# Designing a minibinder for ribosome silencing factor

The target is ribosome silencing factor from Actinomycetota.

Target sequence: MVTYLIMAEEKIKNLHNFFFESVIDILLVQKCTNIKAFEIENNSYFDVIIMCNVNSNTQMVSSIKKLKKLVKSKNKNFFSEGLDSSWALVEFEGVGIHFFTEEAREYYNLDDLFFDSNLMLQYG

Starting binder: MSLEEKIKEAKEAINELMEALAELKKEGESEETKRKRKELVQALVSAFYESFKLLSELEKLEEEEEEQ

Here is the predicted structure of the unmutated complex.
């Protein structure tokens, strides 16, 4: 029962314990909502995928800028790509983060892609 | 094929998938369009992840060349 959940939490801590907590804190301080983090078992490149909602392009850009500053302060590579003003994706250290407007989150429905993945964390 | 060429192909696939999603949105909602959208979104996400993987590999190679 507890062993699998403990290993998932241990993997998050091993990926950068302060780092992951700081990422979630940034999203919460930025008022991002509908935050979900999924453990990825079948992808050798990503360990965790996070999805969240933003209310505006300004909030999206500000959130990404703060994340980039955190990641660069740890001397790590940070990649970002905006699809348009409603959906952006960033990646660092095996963590991927999708930023969506509410409308885009519902339309593209990426939550469905991770239906069978382990939900590690949820806010909103 | 070179790493740069693979990256170019991944970005082209992303653009094509985004165009296909835009065209699909014009068709309205049905069970078929929902299924097609799911397939396109899955392909698009995979293409983005591959693009990030390739960019990471390119950056490592450039660092190795600078050390020489």
């Amino acid at each position: 029962m507890v062993t699998y959940l403990i290993m998932a939490e241990e993997k998050i801590k091993n990926l950068h314990n302060f780092f992951f907590e700081s990422v979630i804190d940034i999203l919460l301080v930025q008022k991002c909502t509908n935050i979900k983090a999924f453990e990825i078992e079948n992808n050798s490149y990503f360990d965790v995928i996070i999805m969240c909602n933003v209310n505006s392009n300004t909030q999206m850009v500000s959130s990404i800028k703060k994340l980039k500053k955190l990641v660069k302060s740890k001397n790590k590579n940070f990649f970002s790509e905006g699809l348009d003003s409603s959906w952006a994706l960033v990646e660092f250290e095996g963590v991927g983060i999708h930023f969506f407007t509410e409308e885009a989150r519902e339309y593209y429905n990426l939550d469905d892609l991770f239906f069978d993945s382990n939900l590690m964390l949820q806010y909103g | 094929m070179s790493l740069e060429e693979k990256i170019k192909e991944a970005k082209e696939a992303i653009n094509e998938l985004m165009e296909a999603l835009a065209e699909l949105k014009k068709e309205g909602e049905s069970e078929e369009t929902k299924r097609k959208r799911k397939e396109l979104v899955q392909a698009l996400v995979s293409a983005f992840y591959e693009s990030f993987k390739l960019l990471s590999e390119l950056e490592k190679l450039e660092e190795e060349e600078e050390e020489q």

Every structure and outcome here comes from a prediction model, with no binding measured.

## Glu29Leu and Gln42Val

Suppose the binder has leucine in place of Glu29, a loop residue grazing target Tyr107, and valine in place of Gln42, which meets target Leu113 from helix 2. Would that be an upgrade for binding?

No, a predicted downgrade. Val42 still meets target Leu113 and Leu29 makes no lasting contact, while binder Val45 loses target His98 and binder Tyr49 loses target Ile49. Either mutation could be responsible.

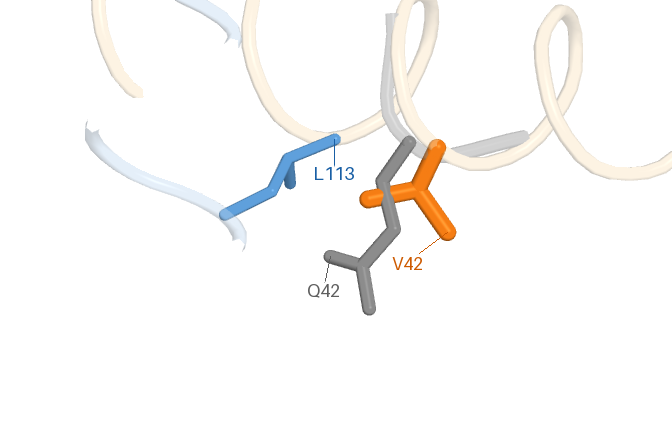
Valine in place of Gln42 beside target Leu113, with old side chains gray, new ones orange and target residues blue. Only one of the repeated predictions is pictured each time, with dashes for its possible hydrogen bonds; the text counts only contacts that most of the models share.

## Arg37Val and Gln42Tyr

Binder Arg37, on helix 2, lies against target Tyr107 and hydrogen-bonds to its backbone. How does valine in place of Arg37, with tyrosine in place of Gln42 by target Leu113, compare with the parent sequence?

It probably underperforms by far, and no reliable binding position emerges. Valine cannot supply arginine's hydrogen bond, though the bulky tyrosine may also interfere.

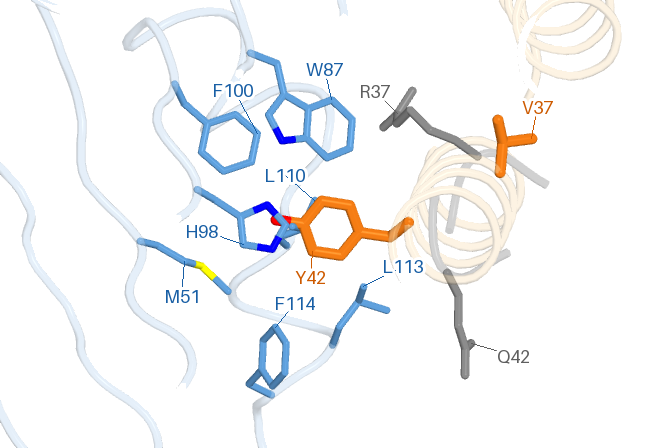
Val37 and Tyr42 overlaid on the parent's pose, with target residues including Trp87, Leu110 and Leu113.

## Arg37Ser

What does serine in place of Arg37, the partner of target Tyr107, do to binding strength on its own?

Predicted strength falls sharply, again without a convincing pose. Arginine's combination of reach and hydrogen bonding appears to anchor the binder.

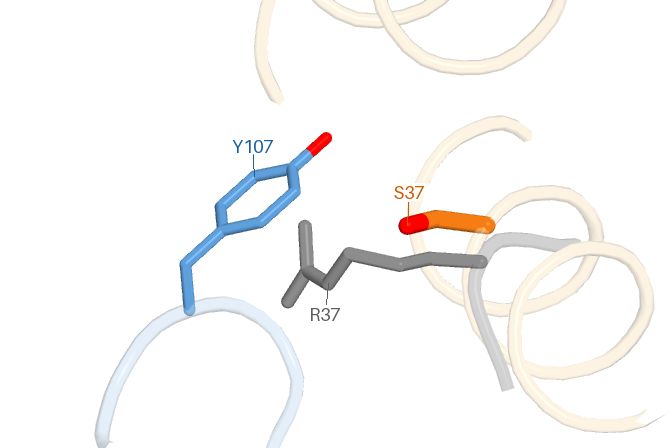
Serine in place of Arg37, with target Tyr107.

## Phe52Met

Binder Phe52, on helix 2, covers target strand residues Phe79, Ser80, Glu81, Leu89 and Glu91. Would methionine in place of Phe52 be an upgrade?

No, more of a wash in the model. Methionine keeps target Phe79, Glu81 and Glu91, so a flexible hydrophobic chain seems adequate.

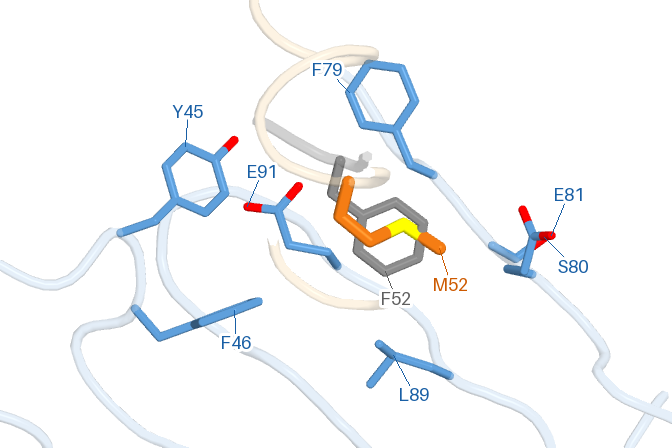
Methionine in place of Phe52, with target residues including Phe79, Glu81 and Glu91.

## Ser51Arg

Binder Ser51, on helix 2, has no lasting target contact. How does arginine in place of Ser51 fare?

It probably outperforms the parent sequence, and is carried forward. Arg51 forms a salt bridge with target Glu81, a likely benefit of its length and positive charge.

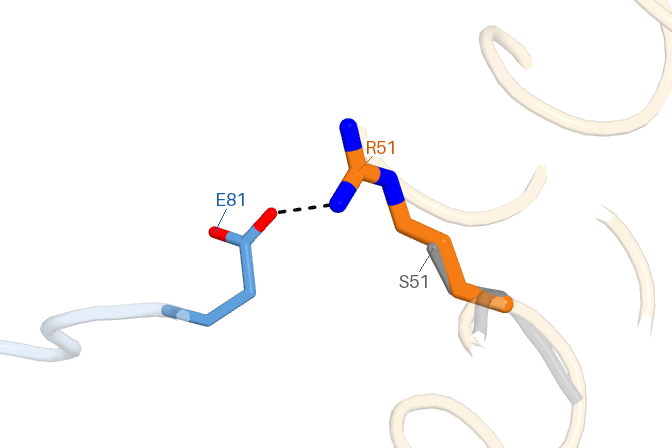
Arginine in place of Ser51, with target Glu81.

## Lys25Asn and Phe52Tyr

Binder Lys25, on helix 1, rests against target Tyr107, while Phe52 covers the target's strands and makes a backbone hydrogen bond with target Tyr45. What is the impact of asparagine in place of Lys25 and tyrosine in place of Phe52?

Predicted binding weakens greatly, and the binder shifts. Asn25 and Tyr52 hydrogen-bond to the backbones of target Tyr108 and Glu93 respectively, but binder Tyr49 no longer presses on target His98. The new bonds apparently cannot make up for the displaced packing.

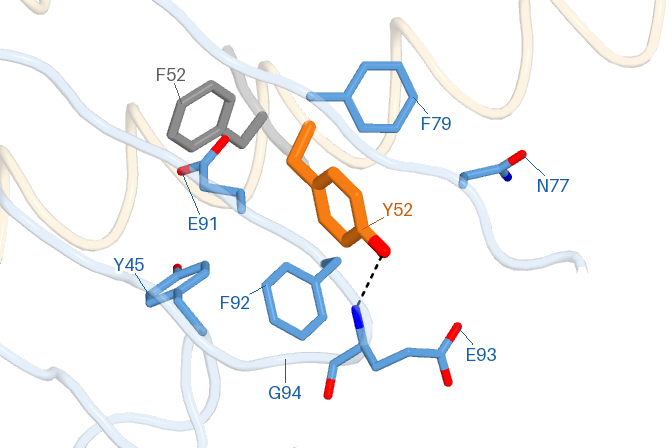
Tyrosine in place of Phe52, with target residues including Phe79, Glu91 and Glu93.

## Lys38Ala and Phe52Tyr

Suppose tyrosine in place of Phe52 comes instead with alanine in place of Lys38, a helix 2 residue brushing target Asp112. Is that an upgrade?

No, the prediction is about level. Ala38 has no steady partner, while Tyr52 lies on target Phe79 and bonds to the backbone of target Glu93 and Gly94. Tyrosine can be tolerated, which casts suspicion on Asn25 in the previous mutant.

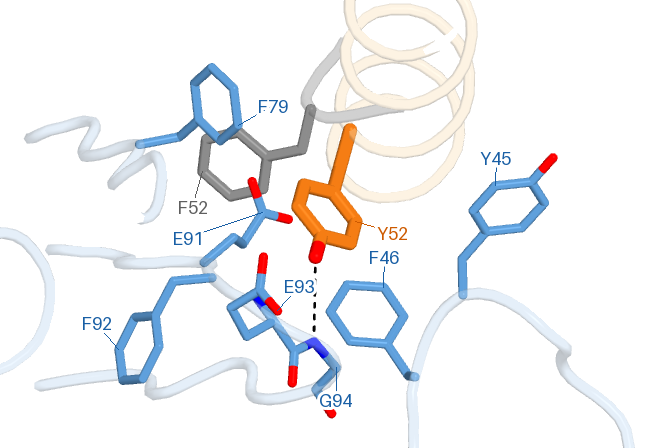
Tyrosine in place of Phe52, with target residues including Phe79, Glu93 and Gly94.

## Phe52Val

How does valine in place of Phe52, over the target's strands, compare with the parent sequence?

It probably matches it. Valine gives up target Glu81, Leu89 and Val90 but touches target Tyr45, Phe46, Phe79 and Glu91. An aromatic ring seems optional here.

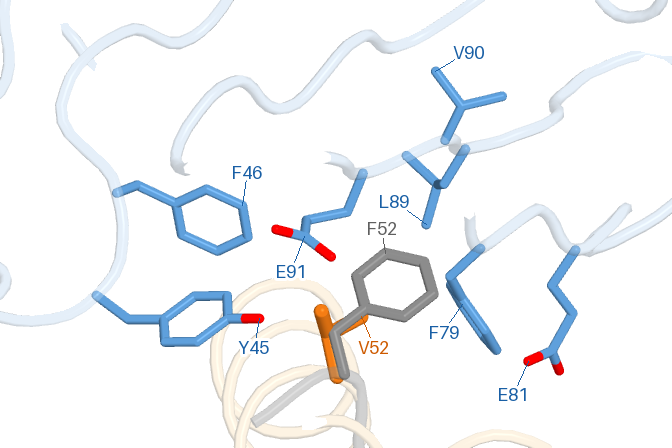
Valine in place of Phe52, with target residues including Tyr45, Phe46 and Phe79.

## Gln42Pro and Val45Met

On helix 2, binder Gln42 meets target Leu113, and Val45 nestles among target Trp87, His98, Leu110 and Leu113. What do proline in place of Gln42 and methionine in place of Val45 do to binding?

Computed strength drops steeply. Pro42 keeps its partner, Met45 trades target Trp87 for Phe114, and binder Met18 and Phe48 both lose target Leu83. Proline may distort the helix, or methionine may crowd the pocket.

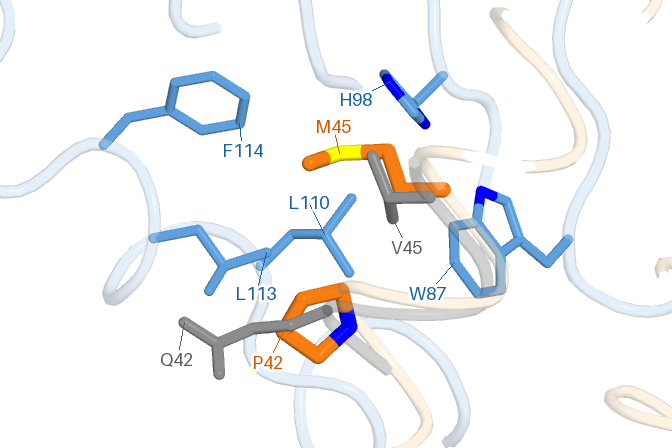
Met45 and Pro42, with target Trp87, His98, Leu110, Leu113 and Phe114.

## Ser46Asn and Glu62Lys

Binder Ser46 and Glu62, on helix 2, lack steady target contacts. Would asparagine in place of Ser46 and lysine in place of Glu62 be an upgrade?

Yes, a predicted upgrade, and both join the parent sequence. Neither new residue engages the target, so contacts do not explain the gain.

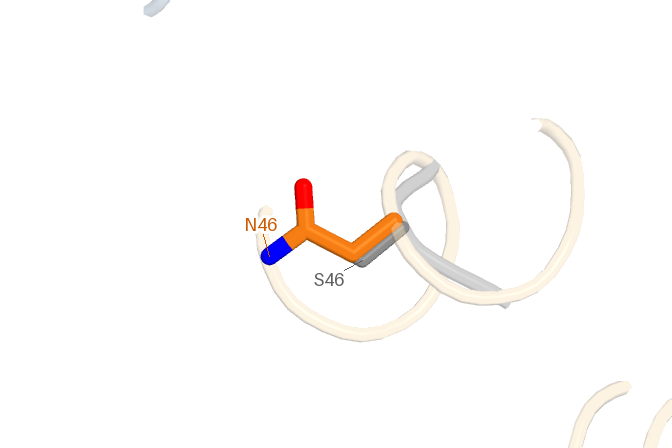
Asparagine in place of Ser46, with no target residue close enough to draw.

## Tyr49Gln and Phe52Ile

Binder Tyr49, on helix 2, touches target Phe46, Ile49, Leu89 and His98, hydrogen-bonding to the histidine. How does glutamine in place of Tyr49 fare, together with isoleucine in place of Phe52 over the target's strands?

This mutant probably underperforms the parent sequence. Gln49 retains only target Phe46, and Ile52 only target Phe79 and Glu91. Since position 52 accepts valine and methionine, losing the tyrosine is the likelier cause.

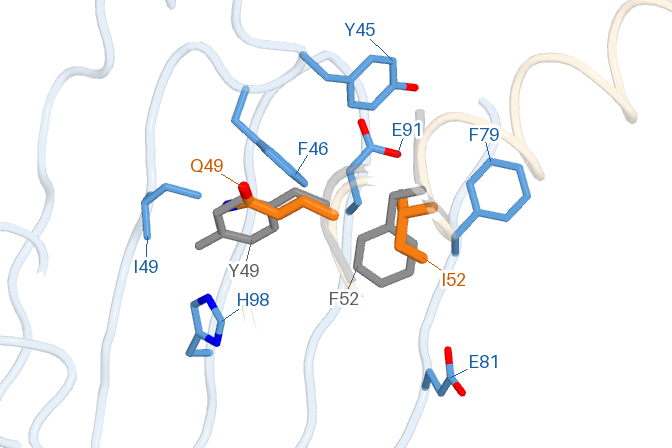
Gln49 and Ile52, with target residues including Phe46, Phe79 and His98.

## Gln42Glu and Phe48Leu

Binder Phe48, on helix 2, contacts target Glu81, Leu83 and Leu89. What is the impact of leucine in place of Phe48, with glutamate in place of Gln42 beside target Leu113?

Predicted binding strength increases, and both mutations are kept. Each retains the same partners. Leucine may fit more comfortably between the target's leucines, but the contacts cannot say which mutation helps.

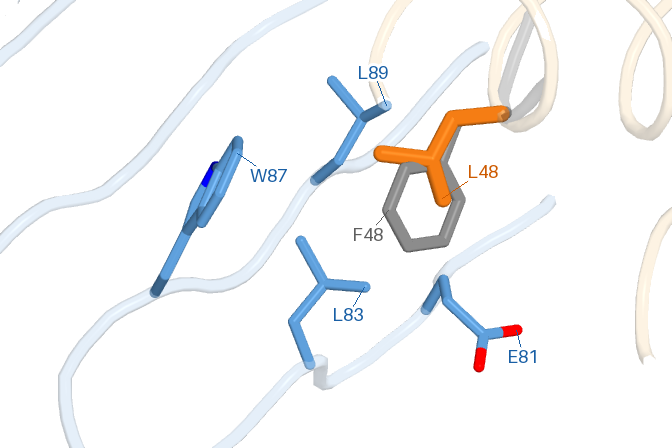
Leucine in place of Phe48, with target Glu81, Leu83, Trp87 and Leu89.

## Glu16Ile and Lys53Tyr

Suppose the binder has isoleucine in place of Glu16, uninvolved on helix 1, and tyrosine in place of Lys53, which leans on target Tyr45 from helix 2. Would binding improve?

No, it is expected to stay about the same. Ile16 finds no partner and Tyr53 keeps target Tyr45, suggesting that a ring serves much as lysine's long chain does.

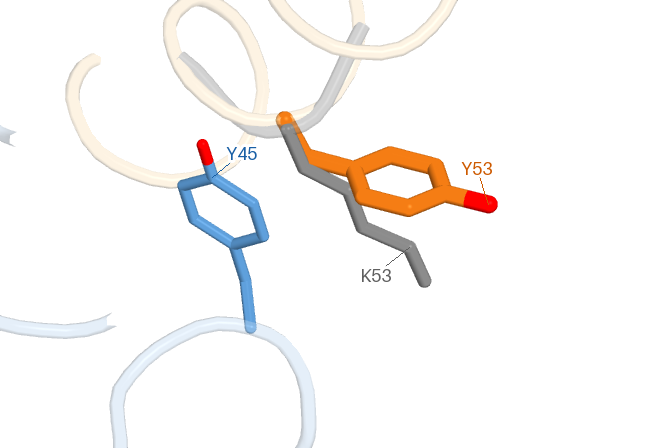
Tyrosine in place of Lys53, with target Tyr45.

## Lys25Met and Lys53Tyr

Binder Lys25 and Lys53 rest on target Tyr107 and Tyr45 respectively. How does methionine in place of Lys25, with tyrosine in place of Lys53, compare with the parent sequence?

It probably does worse. Both contacts persist, but binder Arg37 loses its hydrogen bond to target Tyr107, and binder Val41 leaves target Leu110. With Tyr53 tolerated previously, Met25 is the stronger suspect.

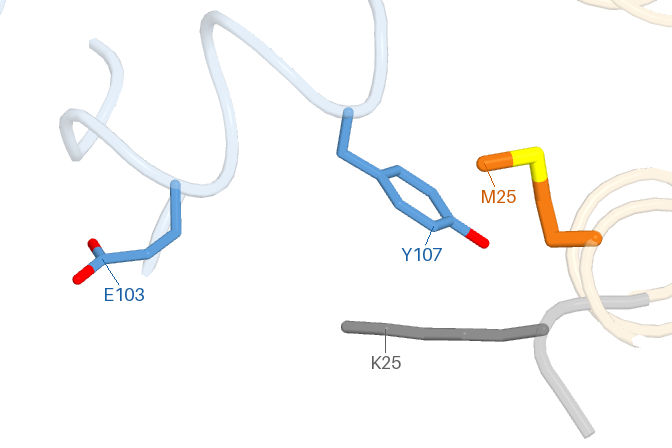
Methionine in place of Lys25, with target Glu103 and Tyr107.

## Leu48Tyr and Glu59Thr

Binder Leu48 contacts target Glu81, Leu83 and Leu89, while Glu59, further along helix 2, grazes target loop residue Asn77. What do tyrosine in place of Leu48 and threonine in place of Glu59 do?

Modelled binding strength decreases. Thr59 settles against target Asn77, but Tyr48 and binder Met18 both lose target Leu83. A larger, more polar side chain may suit this hydrophobic patch poorly.

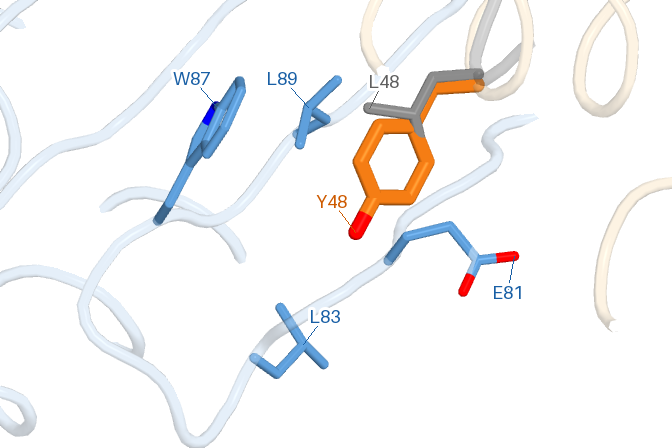
Tyrosine in place of Leu48, with target Glu81, Leu83, Trp87 and Leu89.

## Glu59Ile and Glu63Val

Binder Glu59 and Glu63, late in helix 2, only skim target Asn77. Would isoleucine in place of Glu59 and valine in place of Glu63 be an upgrade?

No, a predicted wash. Ile59 reaches target Asn77 and Phe79, while Val63 has no lasting contact. Extra packing at this edge seems to add little.

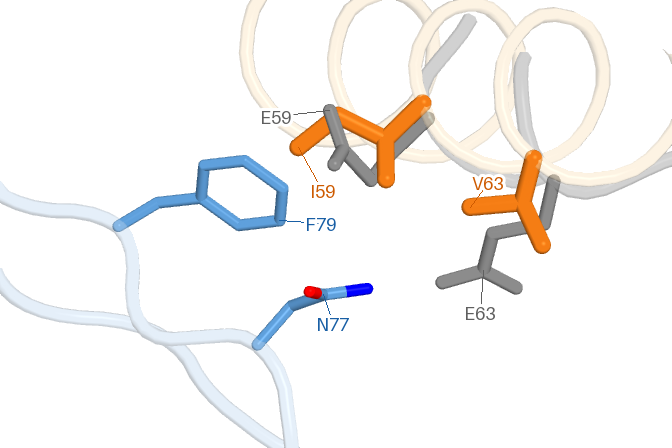
Ile59 and Val63, with target Asn77 and Phe79.

## Glu9Ala and Glu50Asp

Neither binder Glu9, on helix 1, nor Glu50, on helix 2, steadily touches the target. How does alanine in place of Glu9, with aspartate in place of Glu50, fare?

It probably matches the parent sequence, consistent with both residues staying clear of the interface.

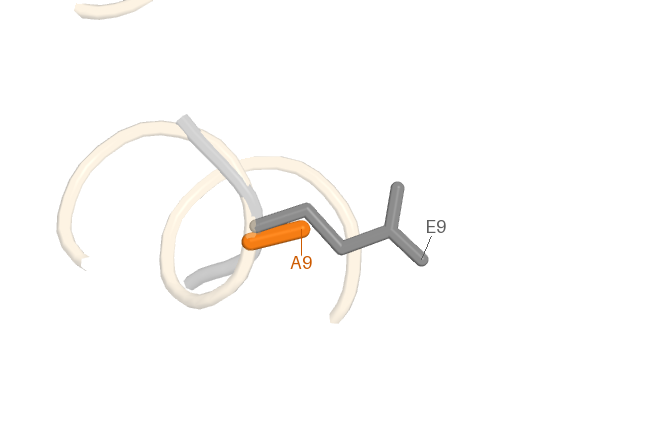
Alanine in place of Glu9, with no target residue near enough to show.

## Glu59Gln and Glu63Met

What is the impact of glutamine in place of Glu59 and methionine in place of Glu63, both on the binder's fringe near target Asn77?

Predicted strength is essentially unaffected. Gln59 touches target Asn77 and Met63 finds no partner, so neither negative charge seems essential.

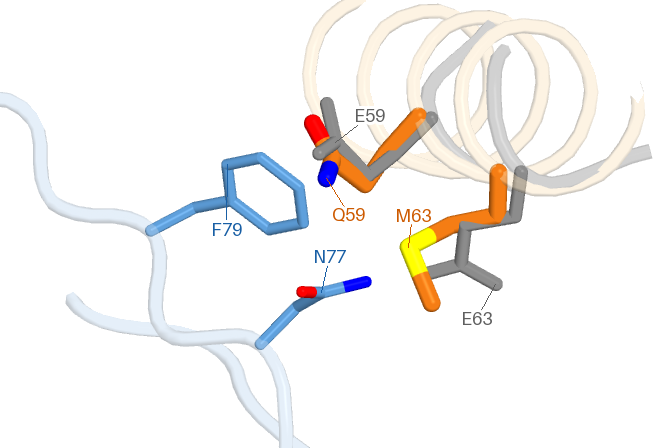
Gln59 and Met63, with target Asn77 and Phe79.

## Lys25Ser and Phe52Met

Suppose the binder has serine in place of Lys25, by target Tyr107, and methionine in place of Phe52, over the target's strands. Is that an upgrade?

No, a computed downgrade. Ser25 still touches target Tyr107 and adds a backbone hydrogen bond, but Met52 loses target Phe79, Ser80 and Glu81. Met52 alone is neutral in an earlier parent, which points tentatively to the loss of lysine.

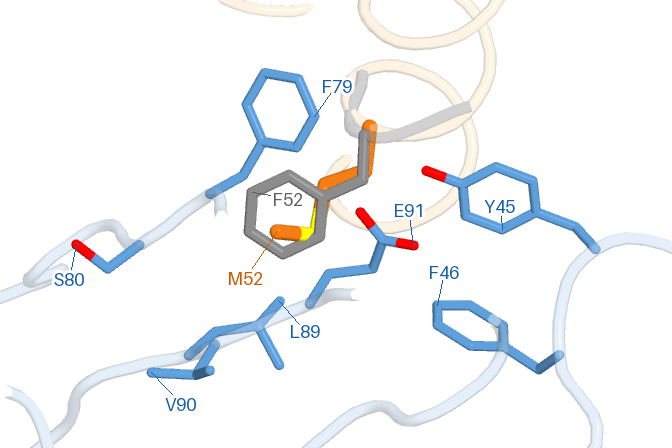
Methionine in place of Phe52, with target residues including Phe79, Leu89 and Glu91.

## What the target wants from a binder

The best design carries Glu42, Asn46, Leu48, Arg51 and Lys62. It is predicted to far outperform the starting binder, with a confidently modelled interface.

Final binder: MSLEEKIKEAKEAINELMEALAELKKEGESEETKRKRKELVEALVNALYERFKLLSELEKLKEEEEEQ

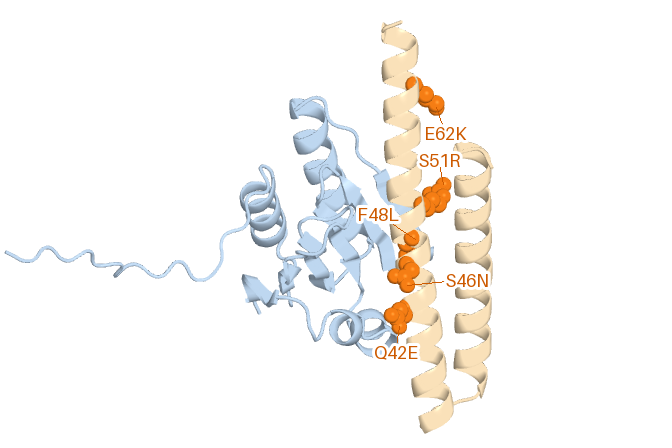
The final complex, with the target pale blue, the binder pale orange and changed side chains as orange spheres.

Near target Tyr107, the predictions favor binder Arg37 for its hydrogen bond and, less certainly, Lys25. Across the middle, they favor hydrophobic binder residues: compact Val45 by target Trp87 and Leu110, and Leu48 by target Leu83 and Leu89, the latter introduced alongside Glu42. Binder Tyr49 supplies a ring and a hydrogen bond to target His98, and Arg51 offers target Glu81 a positive charge.

Binder position 52 accepts several hydrophobic or aromatic side chains, while 59 and 63 appear permissive. The predictions argue most clearly against shortening Arg37. Paired mutations also caution against replacing binder Lys25 or Tyr49, putting proline at 42, or using methionine at 45 or tyrosine at 48.